Scientist: A lone phenylalanine sits among the alanines, leucines and polar residues of this helical site, on an LXG domain-containing protein from Lactococcus. We begin with a 70-residue minibinder.

Target: MKIKDNYERLQVRAGIDNVEKSLFETRTHLSGAISRTNFGSSGSKELQEAHTAFKAVDGLLYEATRELRDIEDMF

Starting binder: MSESSKELEKKIEEEFDEIIKEAEKDPGMSKEGLLAKIAIKAVKLIKEAKSIDEKKIILKLFLKKFNKIA

In silico complex, binder last:
Amino acid sequence: MKIKDNYERLQVRAGIDNVEKSLFETRTHLSGAISRTNFGSSGSKELQEAHTAFKAVDGLLYEATRELRDIEDMF
Amino acid sequence: MSESSKELEKKIEEEFDEIIKEAEKDPGMSKEGLLAKIAIKAVKLIKEAKSIDEKKIILKLFLKKFNKIA
């Protein structure tokens, strides 16, 4: 897709910036949650499952952040 | 997107909203516990997703729900 005028480019860029902010805020909260659940085999089964899930989603958001930067470079 | 994409998004949002609704009924549910359930659901949905477009919708909704609670 080719952005045809400057106003449309600015609107797309603003939307990308909002998503990047949301990703950063979420990953900041996940960092804390990962730290607070990091008890290894000493944690309950439920605590271990929560820790694993937080790490998994953080990894997915990391990959999403990388993809979004590639898209941003087009604008 | 398409009408089917909007139906998919609504269906996935209901999955997250059901977890939140159940947590509101549980006086012993902590914020951390709820966030963990949201994260666990997101991972499960992504593993079951049949397309990249579905995975993107799941991540979008995860971000929305997680940030509102966290």

Colleague: That is the target's F54, facing the binder's second helix. Every complex here is modeled, so the outcomes, like the structures, are predictions rather than measurements.

Scientist: What do the binder substitutions L35I and L63Q do?

Colleague: The variant scores far below the start. L35 originally rests on target F54, and L63, in the third helix, on target L23, T26 and L61. No reliable pose emerges, so the cause is unclear.

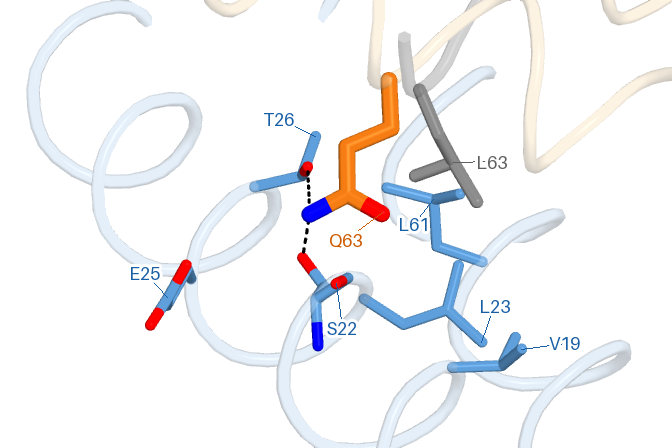
L63Q near target L23, T26 and L61, with the old side chain gray, the new orange and target residues blue. Only one of the repeated predictions is pictured each time, with dashes for its possible hydrogen bonds; the text follows the consensus of the predictions, so the two can differ.

Scientist: And I40L, L63A and N67R?

Colleague: That is expected to be a much weaker binder, with no dependable pose. The original N67 hydrogen-bonds to target S22 and T26, which a long arginine might not manage, but all three substitutions alter contact residues.

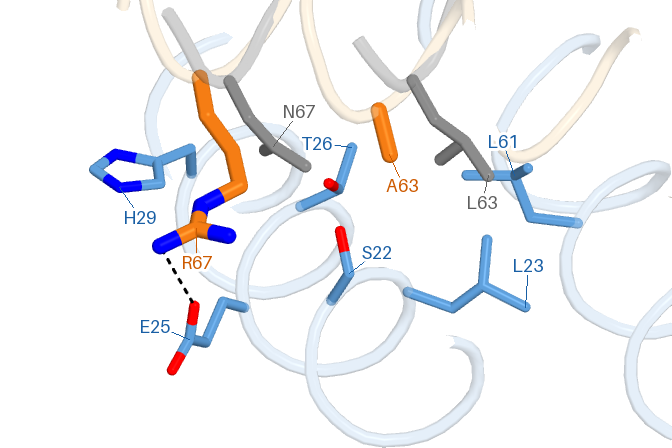
N67R and L63A near target S22, L23, T26 and L61.

Scientist: How about A36P, L59I and F66Q?

Colleague: Far inferior by the score, and its placement is uncertain. Proline may disturb the second helix where it meets target A50 and F54, while glutamine removes the ring lying against target T26, H29 and L30.

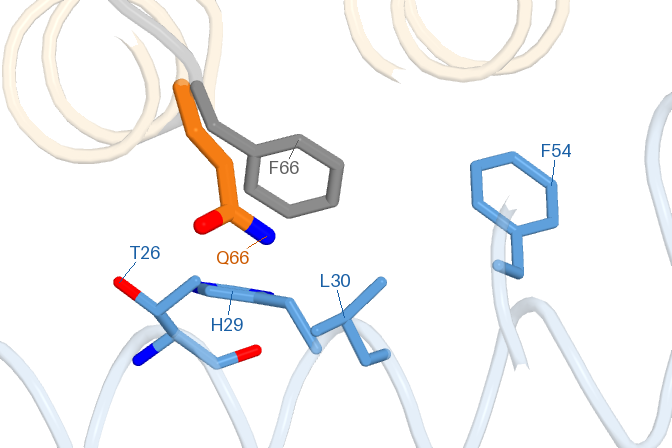
F66Q, overlaid on the earlier pose, near target T26, H29 and L30.

Scientist: What of E32F with A36E?

Colleague: It scores far below the start and lacks a trustworthy pose. Phenylalanine cannot keep E32's salt bridge to target R36, and glutamate probably fits poorly beside the nonpolar target A50 and F54.

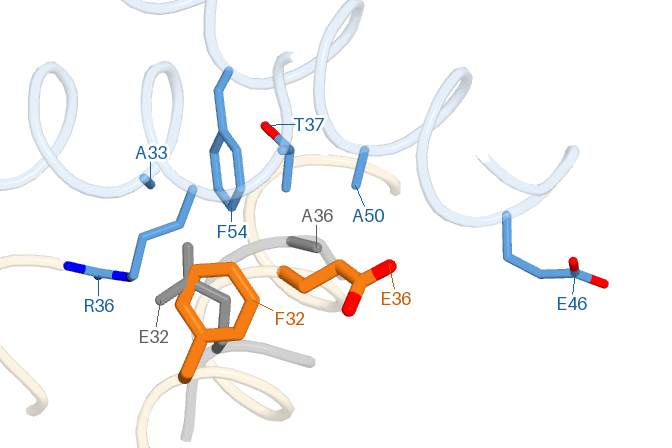
E32F and A36E near target R36, A50 and F54.

Scientist: Suppose we take S4E, E32D and L63E?

Colleague: The score is about level, so the start stays. Position 4 makes no lasting contact, and D32 keeps the salt bridge. E63 leaves target L61 but hydrogen-bonds to target T26 and the L23 backbone, perhaps offsetting N67's lost bonds to target S22.

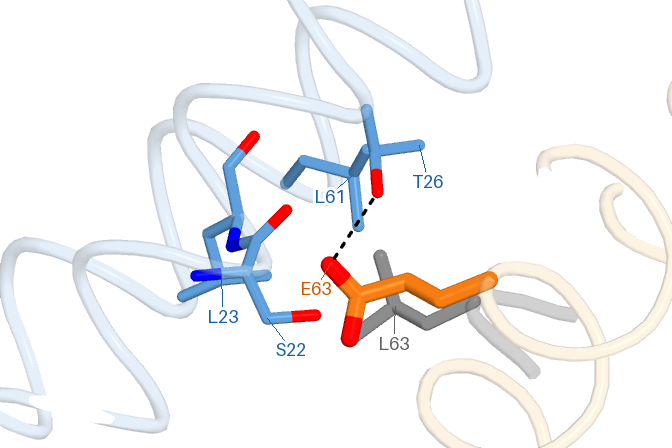
L63E near target L23, T26 and L61.

Scientist: And A42W with L63Y?

Colleague: A far weaker binder is expected, with no convincing pose. A42 only grazes target V57, and L63 is already against the target, so two large rings may cause crowding.

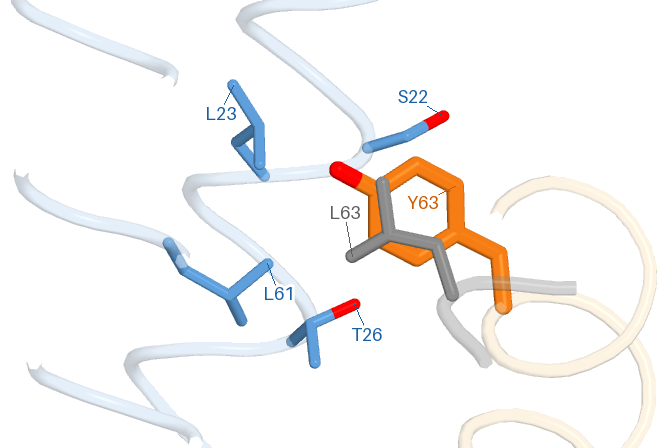
L63Y near target L23, T26 and L61.

Scientist: What happens with E32L, A39S and I46V?

Colleague: This scores far above the start and becomes the best design so far. L32 trades the salt bridge for packing against target A33, R36, T37 and F54. S39 still meets target A53 and F54, V46 still meets target L60, and the binder's V43 gains target V57. Leucine's broader nonpolar contact is a plausible cause, though it isn't isolated.

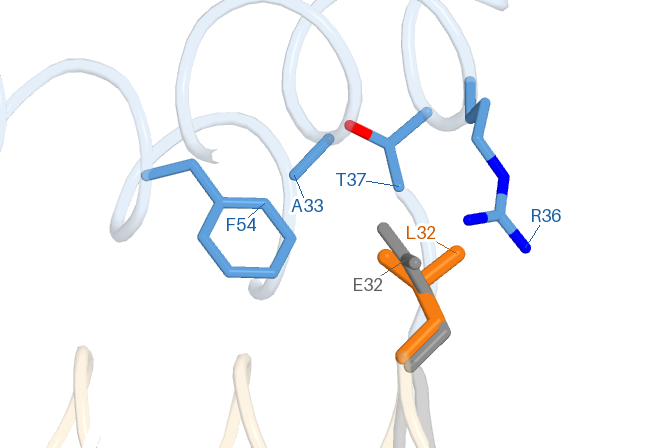
E32L near target A33, R36, T37 and F54.

Scientist: Building on that, A36G and K60L?

Colleague: Superior by the score, so both carry forward. G36 only skims target A50 and F54, where alanine packed, and the binder's new L60 brushes target V19, where lysine had no steady partner. Such light contacts leave the gain largely unexplained.

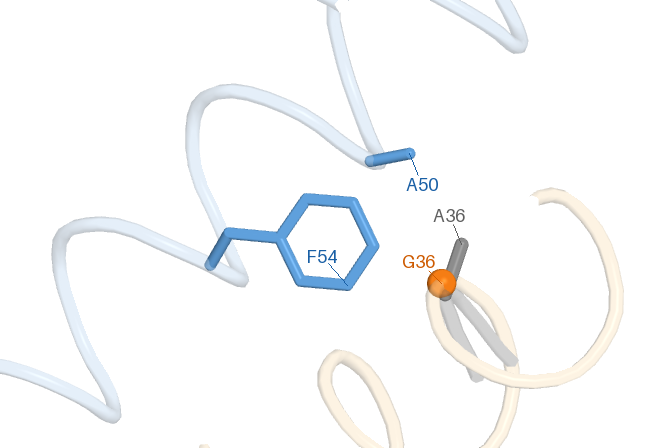
A36G near target A50 and F54.

Scientist: Then L32M, K37Q and L60S?

Colleague: The variant scores below the best design so far. M32 keeps leucine's partners, but Q37 and S60 lose faint contacts with target E46 and V19, respectively. Those losses may matter, as may methionine's greater flexibility.

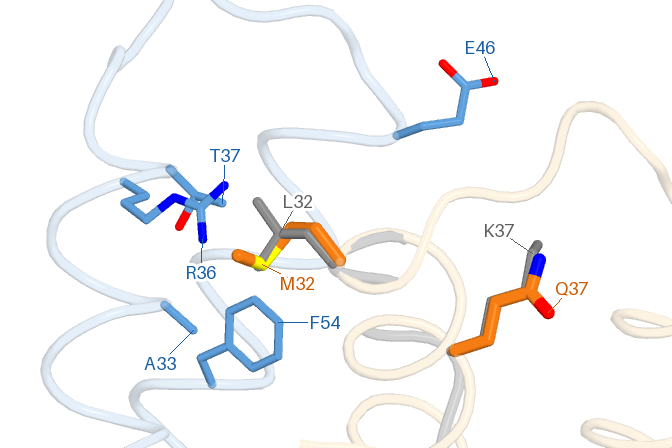
L32M and K37Q near target R36, E46 and F54.

Scientist: What about I40V and A42G?

Colleague: Essentially a tie, and neither is kept. V40 still covers target E49 and A53, while G42 loses only a glancing touch on target V57. Both positions appear to tolerate trimming.

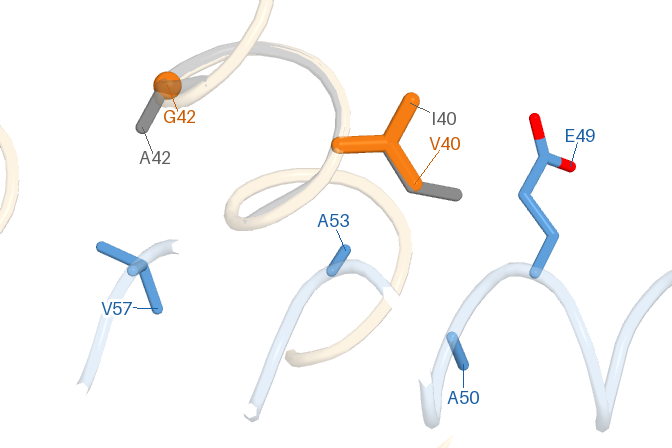
I40V and A42G near target E49, A53 and V57.

Scientist: And L32F, K37G and V46K?

Colleague: It is expected to be a much weaker binder. F32 retains target A33 and R36 but misses T37 and F54, suggesting that shape matters beyond hydrophobicity. G37 loses its light touch on target E46, and K46 brings a charge beside the target's nonpolar L60.

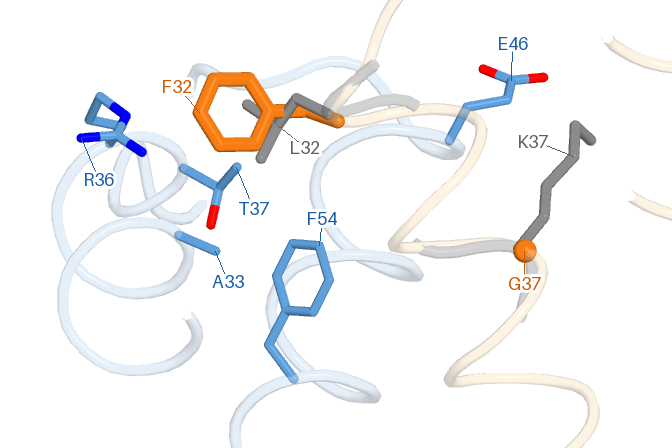
L32F and K37G near target R36, T37, E46 and F54.

Scientist: How do F62Y, F66L and A70D fare?

Colleague: They score far below the best design so far. Y62 still meets target V57, but L66 scarcely reaches target T26, where phenylalanine also covered H29 and L30. D70 loosens from target H29. The missing ring at 66 is a likely contributor.

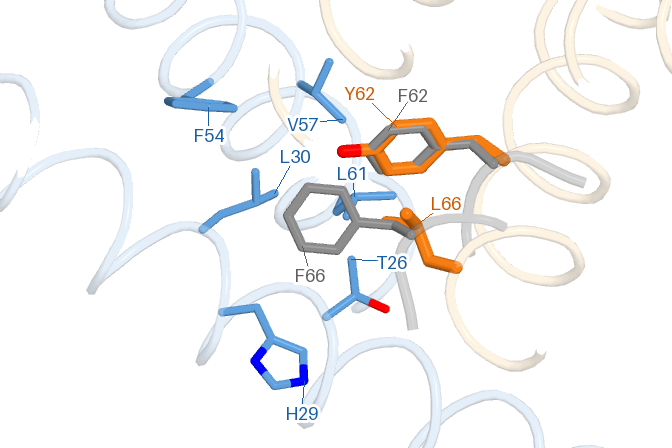
F62Y and F66L near target T26, H29, L30 and V57.

Scientist: What about E9K, K56L and L63A?

Colleague: That is expected to be a stronger binder, and all three are adopted. K9 has no steady target contact, whereas L56 gains one with target A64. A63 keeps only target T26, but the binder's L59 now packs against target L61, and its L60 against target V19 and L23. Neighboring leucines seem to take over, and L63A's earlier setback evidently depended on context.

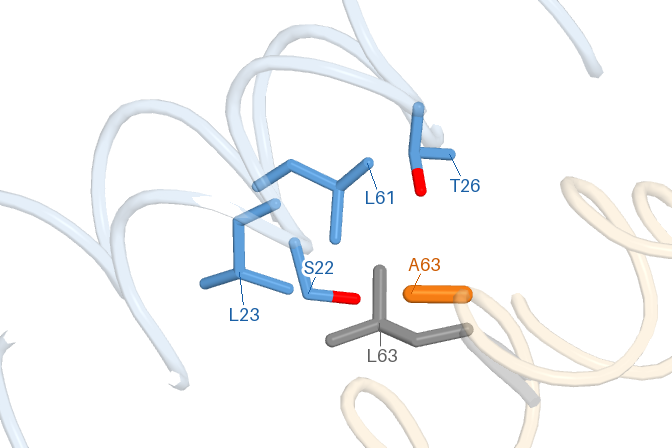
L63A near target L23, T26 and L61.

Scientist: From there, L35I and F62S?

Colleague: Far inferior by the score, with no credible pose. Serine removes the ring on target V57, and isoleucine branches differently beside target F54. Both variants containing L35I do badly, but neither tests it alone.

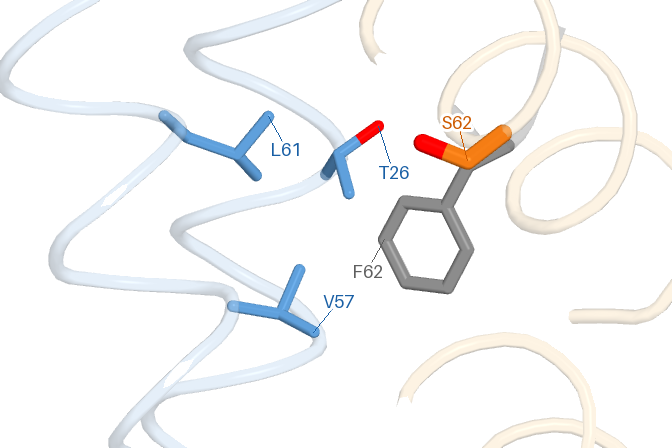
F62S near target T26, V57 and L61.

Scientist: And K37N, V43F and N67H?

Colleague: This scores far below the best design so far. Position 37 has no steady contact either way. F43 keeps target A56 but loses V57, and H67 forfeits asparagine's hydrogen bonds to target T26 and the S22 backbone. Both rings may fit poorly where compact side chains sat.

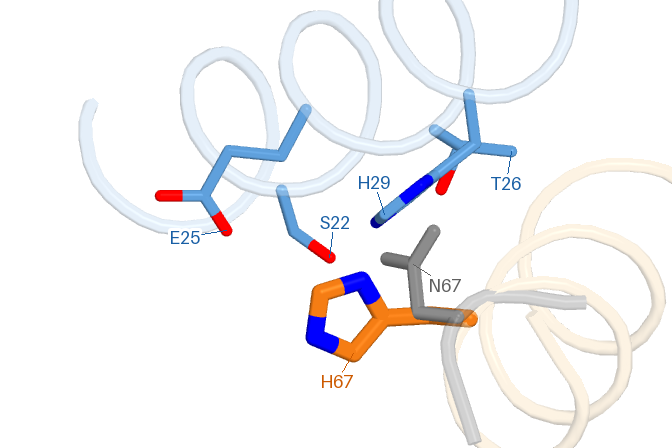
N67H near target S22, E25, T26 and H29.

Scientist: What comes of S39F with I52N?

Colleague: A much weaker binder is expected, and the pose is unresolved. S39 lies against target A53 and F54, probably leaving no room for a ring. I52N also shortens the side chain resting on target E67.

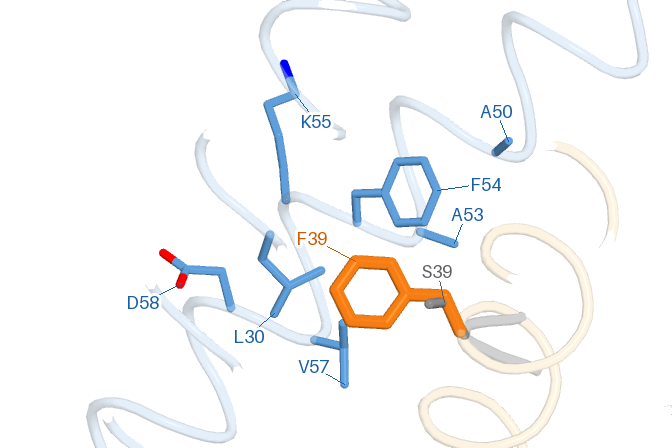
S39F, overlaid on the earlier pose, near target A53 and F54.

Scientist: How about L32E, A42P and F66M?

Colleague: Inferior by the score. E32 restores the salt bridge to target R36 but gives up target A33 and F54, and M66 also loses target F54. P42 packs against target V57, though proline may strain the helix. The pattern suggests that covering F54 is worth more than pairing charges.

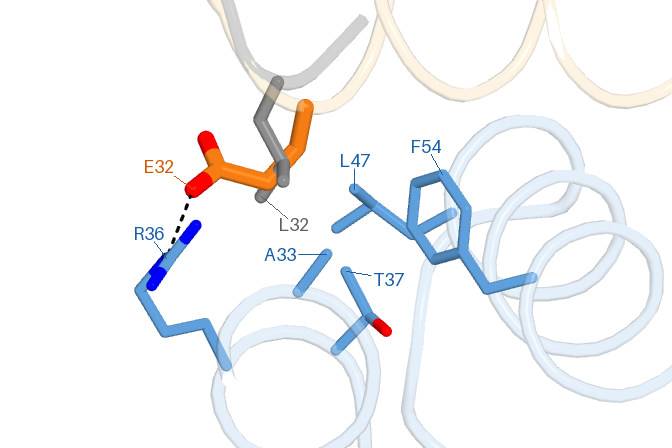
L32E near target A33, R36, T37 and F54.

Scientist: And I52V, L59R and A63V?

Colleague: The score hardly moves, so none is retained. R59 forms a salt bridge with target E67 and a hydrogen bond to the target's L60 backbone, while V63 adds target S22 and L61. However, V52 leaves target E67, and the binder's L56 and L60 lose their packing. Gains and losses seem to cancel.

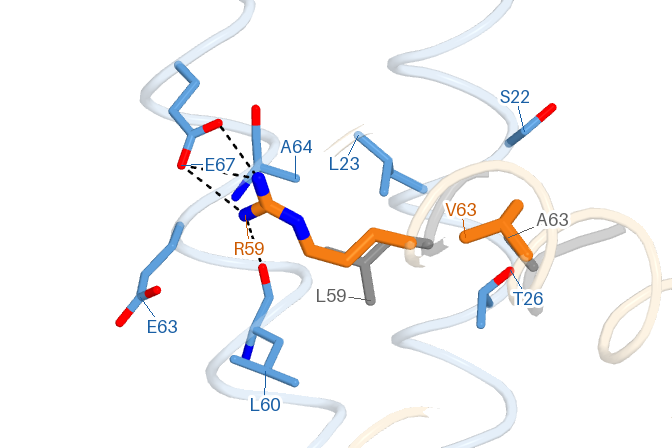
L59R and A63V near target T26, L60 and E67.

Scientist: Which design comes out best overall?

Colleague: The one carrying E9K, E32L, A36G, A39S, I46V, K56L, K60L and L63A. It scores far above the start, with a confidently predicted interface.

Final binder: MSESSKELKKKIEEEFDEIIKEAEKDPGMSKLGLLGKISIKAVKLVKEAKSIDEKLIILLLFAKKFNKIA

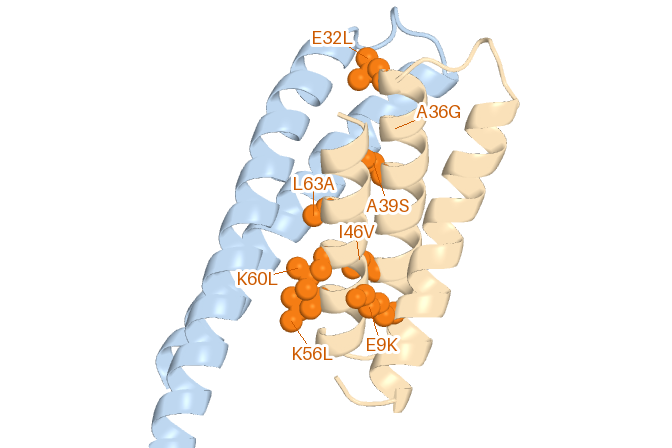
The final complex, with the target pale blue, the binder pale orange and changed side chains as orange spheres.

Scientist: So what does this target want from a binder?

Colleague: The predictions favor broad nonpolar packing from two helices, though grouped substitutions leave individual credit uncertain. Around target F54, they favor leucine at binder positions 32 and 35 and small residues at 36 and 39. Compact aliphatic side chains suit 40, 43 and 46, along the target stretch from E49 to L60.

In the third helix, they favor leucines at 56, 59 and 60, reaching target A64, L61, V19 and L23. Phenylalanines at 62 and 66 cover target V57, H29 and L30, and asparagine at 67 hydrogen-bonds around target T26. Position 63 is more forgiving, with alanine in the best design.

They argue against large rings at 32, 39, 42, 43 and 63, prolines in the second helix, and giving up F62, F66 or N67. They also discourage trading broad packing for a salt bridge.